User: The target is a recombinase from Shewanellaceae, possibly just one domain of it, and the binder is a nanobody.

Target: MIEEELTEQQLENLKEENDSLLKEFEEWLLATGLKQTTVNTHVSNVEFFVNDYLLAYDGVRPEDGIDEISYFMGSWFIRKALWASIGSLKSNAASFKKFYTFLYEKGLIGSEDLETLKQTIKLGMTDWLDELEDCDSLSDDFF

Starting nanobody: DVQLVESGGGLVQPGGSLRLSCAASESGFRLYALAWYRQGPGEQRELVAVILTSGSIEYADSVKGRFTISRDNAKNMVYLLMSNLRPEDTAVYYCNRWFGPPWGQGTQVTVSS

The two are predicted to dock like this:
């Protein structure tokens, strides 16, 4: 056995850490002058990514989640999220850039990690939008 | 590993209602998004409703306004209340963690006059 699955208690602890971090993120966003409705959208987008995707699969911490962005945005979200759309994909991208900037300012990631996140989104976005459009054109056949 | 067991299916007339239940065998239930899927005759399995760990809920357009998903974390249960049923709702219904397999046996819902 090289790797062991996290226990239920470990997952609960990570979720508590994530929820605390999301509360700090909300406060950080408000301090930048954004309206509460916009803040709610960013927090909701990030909460889904860190709790329903990163934590739920392998217990991946938010600061270690940058490598998961491309698969999440370009495949998993498009195929699994009922609300997936051009708008929600762009909204996710904006939210992730803000969140990882917040993590950088908090000292949880370095400048190279933040740049990697930004480049991943910049270079991938066109392909992700094309993939979404392909899935939508087939939606009437329900796959 | 979480085992999810579906129940509550049956034969119902158009316009009728059913409540499906899904029981989880393990603790940690509240840590996961939970979903109902269905697979009709000759069709691919499709997502019907999801309830996220935040409590947020999303529905497929085909069932919005007619179906209600809910969860009871204390009892490790998820439910799907189906109202105003139509023949096209005929399917085997599965509950699962939103992220896919393994699938249980499901519960058959048949809407027929």
């Amino acid at each position: 056995m090289i790797e062991e699955e996290l226990t239920e208690q470990q997952l609960e602890n990570l979720k508590e850490e994530n929820d605390s971090l999301l509360k700090e993120f909300e406060e950080w966003l408000l301090a930048t002058g954004l309206k509460q409705t916009t803040v709610n959208t960013h927090v909701s987008n990030v909460e889904f990514f860190v709790n329903d995707y990163l934590l739920a699969y392998d217990g991946v911490r938010p600061e270690d989640g940058i490598d998961e962005i491309s698969y999440f945005m370009g495949s998993w979200f498009i195929r699994k999220a009922l609300w997936a759309s051009i708008g929600s994909l762009k909204s996710n991208a904006a939210s992730f850039k803000k969140f990882y900037t917040f993590l950088y300012e908090k000292g949880l990631i370095g400048s190279e990690d933040l740049e990697t996140l930004k480049q991943t989104i910049k270079l991938g976005m066109t392909d992700w939008l094309d993939e979404l459009e392909d899935c939508d054109s087939l939606s009437d056949d329900f796959f | 590993d979480v085992q999810l067991v579906e129940s509550g299916g049956g034969l119902v007339q158009p316009g009728g209602s059913l409540r499906l239940s899904c029981a989880a065998s393990e603790s940690g239930f509240r840590l996961y998004a939970l979903a109902w899927y269905r697979q009709g005759p000759g069709e691919q399995r499709e997502l019907v409703a999801v309830i996220l760990t935040s409590g947020s809920i999303e529905y497929a357009d085909s069932v919005k306004g007619r179906f209600t998903i809910s969860r009871d974390n204390a009892k490790n249960m998820v439910y799907l209340l189906m109202s105003n049923l139509r023949p096209e709702d005929t399917a085997v219904y599965y509950c699962n963690r939103w992220f896919g397999p393994p699938w249980g046996q499901g519960t058959q819902v048949t809407v027929s006059s």

What is the site like?

Expert: It is mostly helical. It includes charged target residues such as E8, E12, D52 and K80, the aromatics F48, Y57 and W76, and a loop bearing L82 and W83. Numbering runs sequentially along each chain, with no antibody scheme. All structures and binding effects here are computed, and none is measured. The starting nanobody, our first baseline, has no reliable modelled pose.

User: What does the replacement F99→R do in the nanobody's CDR3?

Expert: Predicted binding is weaker. An aromatic ring gives way to a long, positive side chain, but neither version docks convincingly, so there are no contacts to explain the drop.

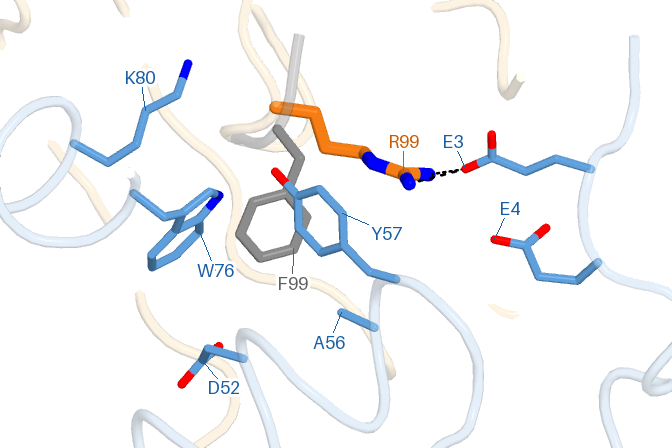
F99→R near target D52, Y57 and W76, with the old side chain gray, the new one orange and target residues blue. In every panel, a dashed line is a polar contact in that particular model; some don't hold up in repeat predictions, and the text doesn't count them.

User: How about S27→R/T53→V, in CDR1 and CDR2?

Expert: The pair is predicted to impair binding. It adds a charge to one loop and removes a hydroxyl from the other. The pose stays uncertain, and this step cannot separate the two effects.

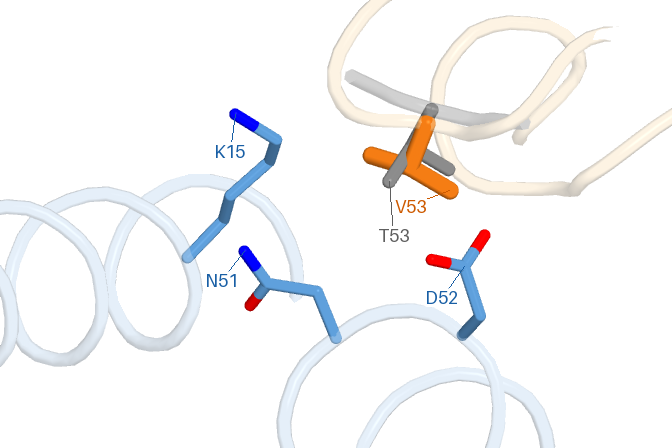
T53→V with target K15, N51 and D52.

User: And T53→V alone?

Expert: This too is expected to be a weaker binder than the start. Valine has roughly threonine's shape with a methyl in place of the hydroxyl, so that polar group may matter, though there is no dependable pose to confirm it.

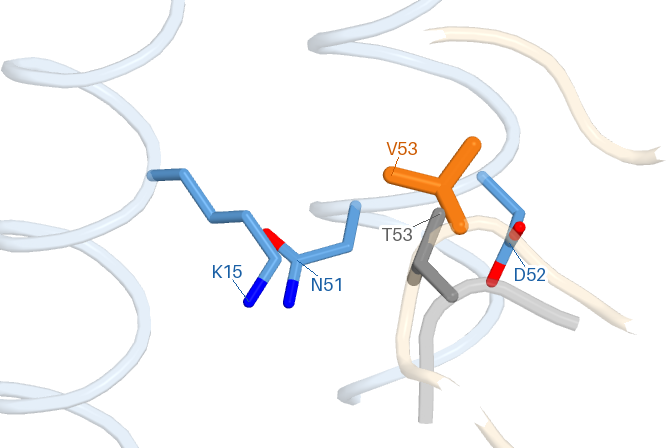
The single replacement T53→V beside target K15, N51 and D52.

User: What happens with F99→G?

Expert: It is predicted to impair binding. Glycine removes the side chain and loosens the backbone, and the nanobody still finds no definite placement. The starting sequence remains the baseline.

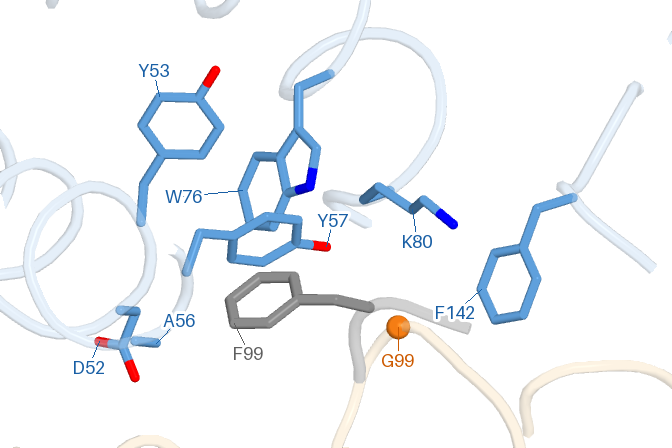
F99→G with target A56, Y57, W76 and K80.

User: What about G28→N/W98→L, in CDR1 and CDR3?

Expert: Predicted binding is stronger, and the pair becomes the baseline. A credible pose now appears. Binder N28 rests against target E8 and hydrogen-bonds to it through the backbone. Binder L98 nestles against target F48, W76 and K80, with a backbone hydrogen bond to K80. Leucine may fit that largely greasy patch more easily than tryptophan, but the two replacements arrive together, so neither can take the credit.

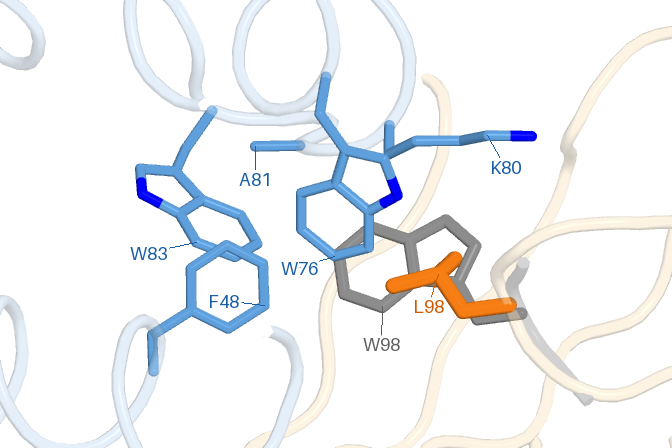
W98→L among target F48, W76, K80 and W83.

User: How does G100→A fare in CDR3?

Expert: It is expected to be a much weaker binder. Binder G100 only grazes target K80, yet with alanine the pose becomes unreliable. Glycine can take backbone angles that other residues resist, so its role may be to shape the loop.

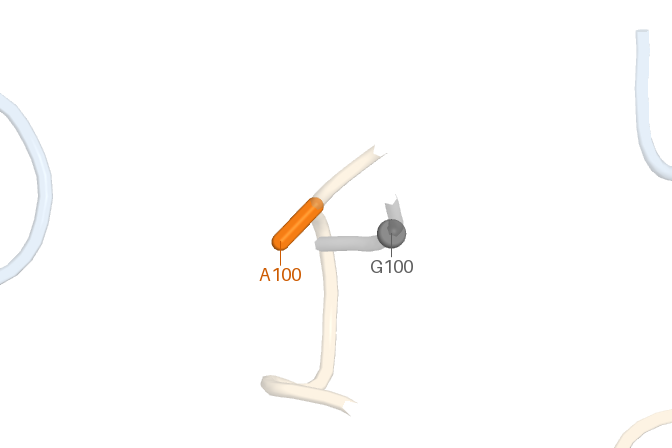
G100→A, with no target residue near enough to draw.

User: And Y59→F/G100→L, in CDR2 and CDR3?

Expert: Predicted binding is weaker. Binder residue 59 brushes target L82 with or without its hydroxyl. L100 trades glycine's faint contact with target K80 for packing on Y57, while binder F99 moves from Y57 to K80. This suggests a rearranged CDR3, though either replacement could be responsible for the loss.

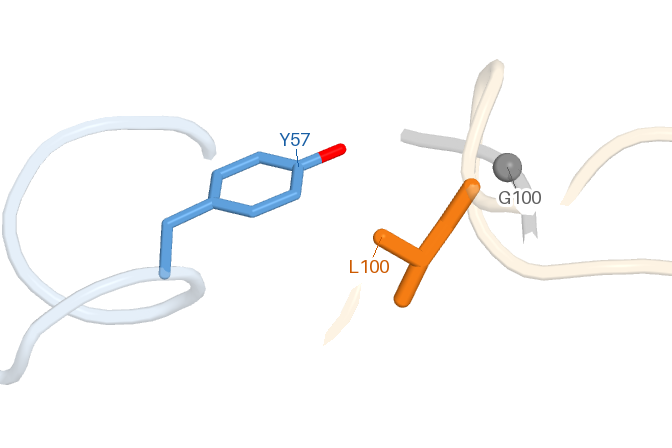
G100→L next to target Y57.

User: What does G100→N give?

Expert: Predicted binding is far weaker, and the light touch on target K80 goes along with any trustworthy pose. The larger leucine keeps a pose in its paired variant, so bulk alone is a poor explanation. A backbone preference for glycine would fit all three variants, and G100 stays.

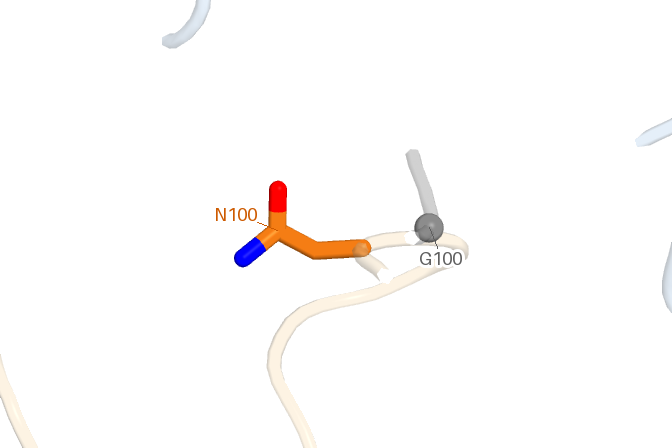
G100→N, with no target residue within drawing range.

User: What about F99→Y?

Expert: This is predicted to impair binding severely. In the baseline, binder F99 lies against target Y57, whereas the tyrosine version has no settled pose. The added hydroxyl may be hard to accommodate at the ring's tip, but no contact shows this.

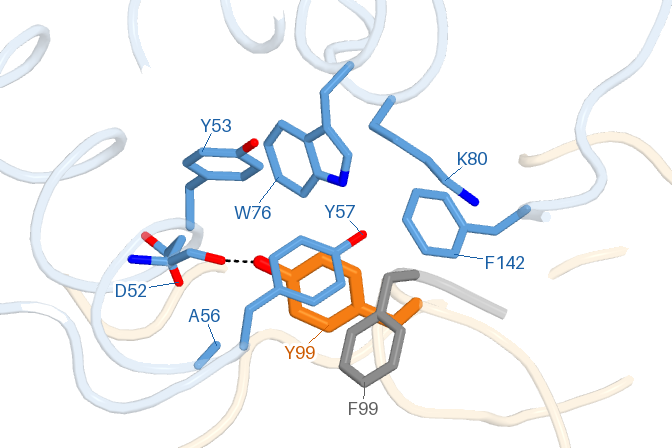
F99→Y with target D52, Y57 and W76.

User: How does E58→H in CDR2 compare?

Expert: It is expected to be a stronger binder and is carried forward. Both glutamate and histidine pack against target L82 and W83. A mostly neutral ring plausibly suits those hydrophobic neighbours better than a carboxylate, which prefers water. The gain comes even though binder S27 loses a hydrogen bond to target E8.

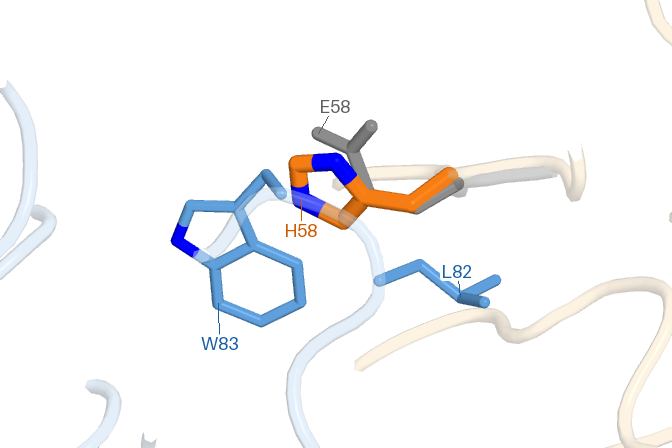
E58→H against target L82 and W83.

User: And L52→F/S54→G, both in CDR2?

Expert: Predicted binding is much weaker. In the baseline, binder L52 sits against target F48 and W83, and S54 just reaches target E47. The variant cannot be placed with confidence. Phenylalanine might crowd the aromatics, or glycine might slacken the loop, and the pair leaves both possibilities open.

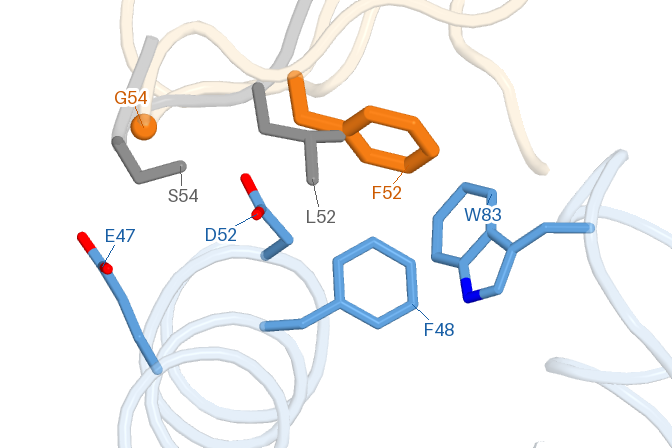
L52→F/S54→G with target E47, F48 and W83.

User: What happens with F99→T?

Expert: It is predicted to improve binding greatly, making this the new baseline. Binder F99 at this point packs on target Y57 and W76. Threonine gives up W76, keeps the packing on Y57 and adds a backbone hydrogen bond to it. Binder framework residue Y37 also gains a hydrogen bond to target K80. A compact, branched side chain may let the loop settle where these bonds can form. Smallness alone seems insufficient, given glycine's result in the starting sequence.

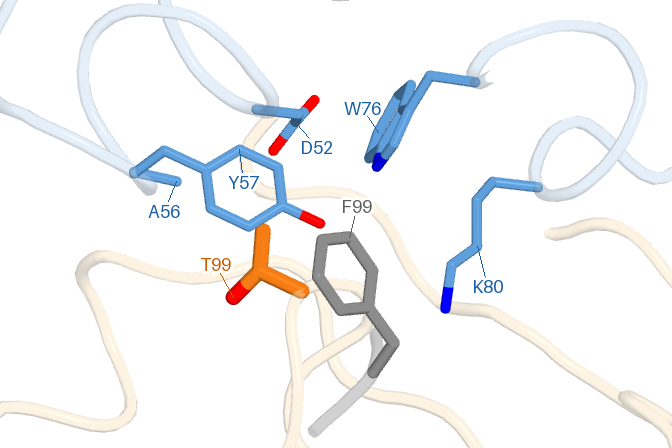
F99→T beside target A56, Y57, W76 and K80.

User: What about R30→F/T53→P, in CDR1 and CDR2?

Expert: The result is expected to be a far weaker binder, with no reliable pose. In the baseline, binder R30 forms a salt bridge with target E12, and T53 packs on target D52, hydrogen-bonding through both backbone and side chain. Phenylalanine has no charge, and proline has neither a hydroxyl nor a backbone NH. Either loss could matter, and the earlier valine result is consistent with a role for the hydroxyl.

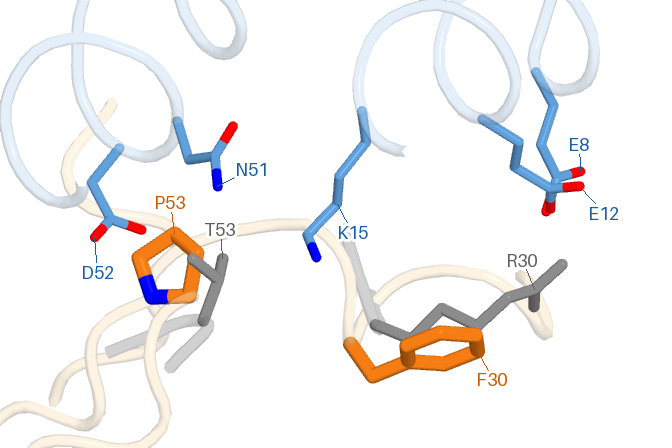
R30→F/T53→P laid onto the earlier design's pose, with target E12, K15 and D52.

User: How does L98→F do?

Expert: Predicted binding is weaker. Phenylalanine keeps leucine's packing on target F48, W76 and K80, along with the backbone hydrogen bond to K80. The losses lie elsewhere: binder L47 comes away from K80, and binder L52 from target W83. The larger ring may prop the surfaces apart, which would also fit the uncertain pose of the designs with tryptophan here.

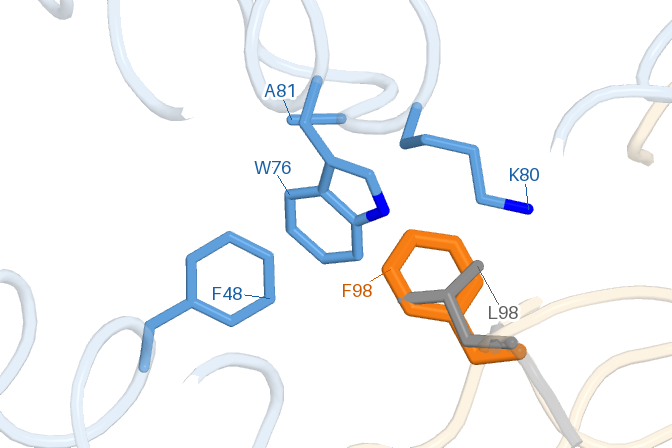
L98→F among target F48, W76 and K80.

User: And T99→L?

Expert: It is predicted to impair binding. Leucine packs on target A56 as well as Y57, but the backbone hydrogen bond to Y57 disappears, as does the bond from binder Y37 to target K80. Extra hydrophobic contact apparently does not make up for them, so T99 stays.

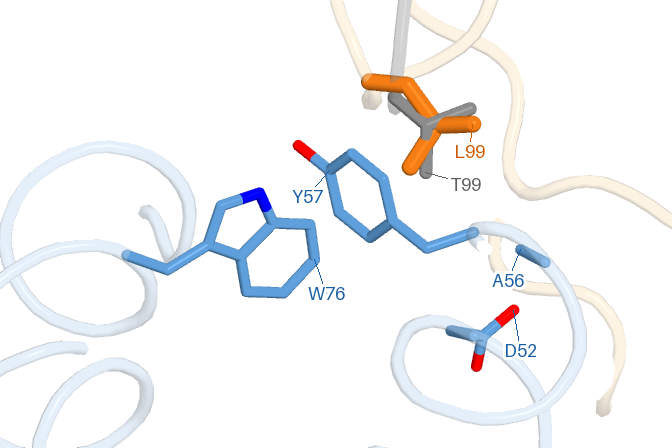
T99→L with target A56, Y57 and W76.

User: What does L34→M do in CDR1?

Expert: Predicted binding is essentially unchanged. Neither side chain makes lasting contact with the target, and both are hydrophobic and similar in size. The baseline keeps leucine.

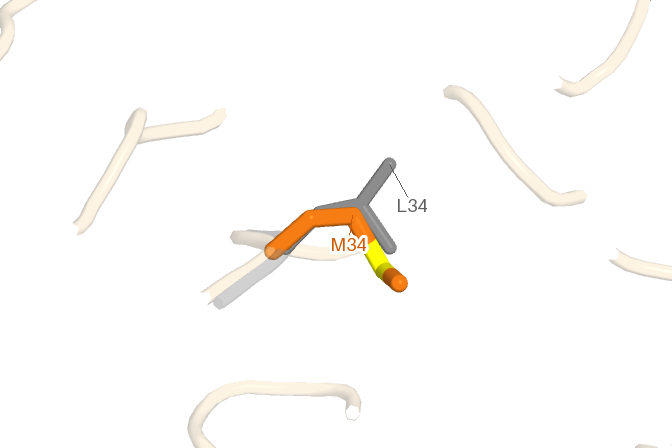
L34→M, with no target residue close enough to show.

User: Which design comes out best overall?

Expert: The one carrying G28→N/E58→H/W98→L/F99→T. Its predicted binding is far stronger than the start's, and its interface is modelled with confidence.

Final nanobody: DVQLVESGGGLVQPGGSLRLSCAASESNFRLYALAWYRQGPGEQRELVAVILTSGSIHYADSVKGRFTISRDNAKNMVYLLMSNLRPEDTAVYYCNRLTGPPWGQGTQVTVSS

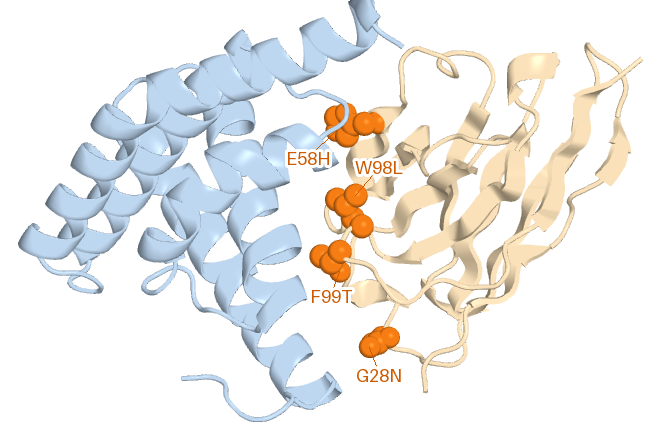
The whole final complex, with the target pale blue, the binder pale orange and the side chains that differ from the start as orange spheres.

User: So what does this target want from a binder?

Expert: In CDR3, the predictions favor modest side chains and backbone hydrogen bonds. Binder position 98 does best as leucine, against target F48, W76 and K80, and position 99 as threonine, against target Y57. Glycine is favored at 100, probably for loop shape. The framework helps too, with binder Y37 bonding to target K80 and binder L47 packing on K80 and L82.

In CDR2, they favor histidine over glutamate at 58, against target L82 and W83. The best design also keeps leucine at 52 against target F48 and W83, and threonine at 53, whose hydroxyl suits target D52.

CDR1 meets the target's acidic residues with polar groups. Binder S27 hydrogen-bonds to E8 again in the final model, N28 rests on E8, and the positive R30 pairs with E12. Binder L31 packs on target L11, E12 and K15, and Y32 on target A56. None of these CDR1 positions is varied alone, so their individual weight is uncertain.

The predictions argue against aromatic rings at 98 or 99, the other replacements tried at 99, giving up G100, and removing the hydroxyl at 53. They also disfavor the pairs L52→F/S54→G and R30→F/T53→P. Above all, they discourage adding bulk that costs hydrogen bonds or packing elsewhere in the interface.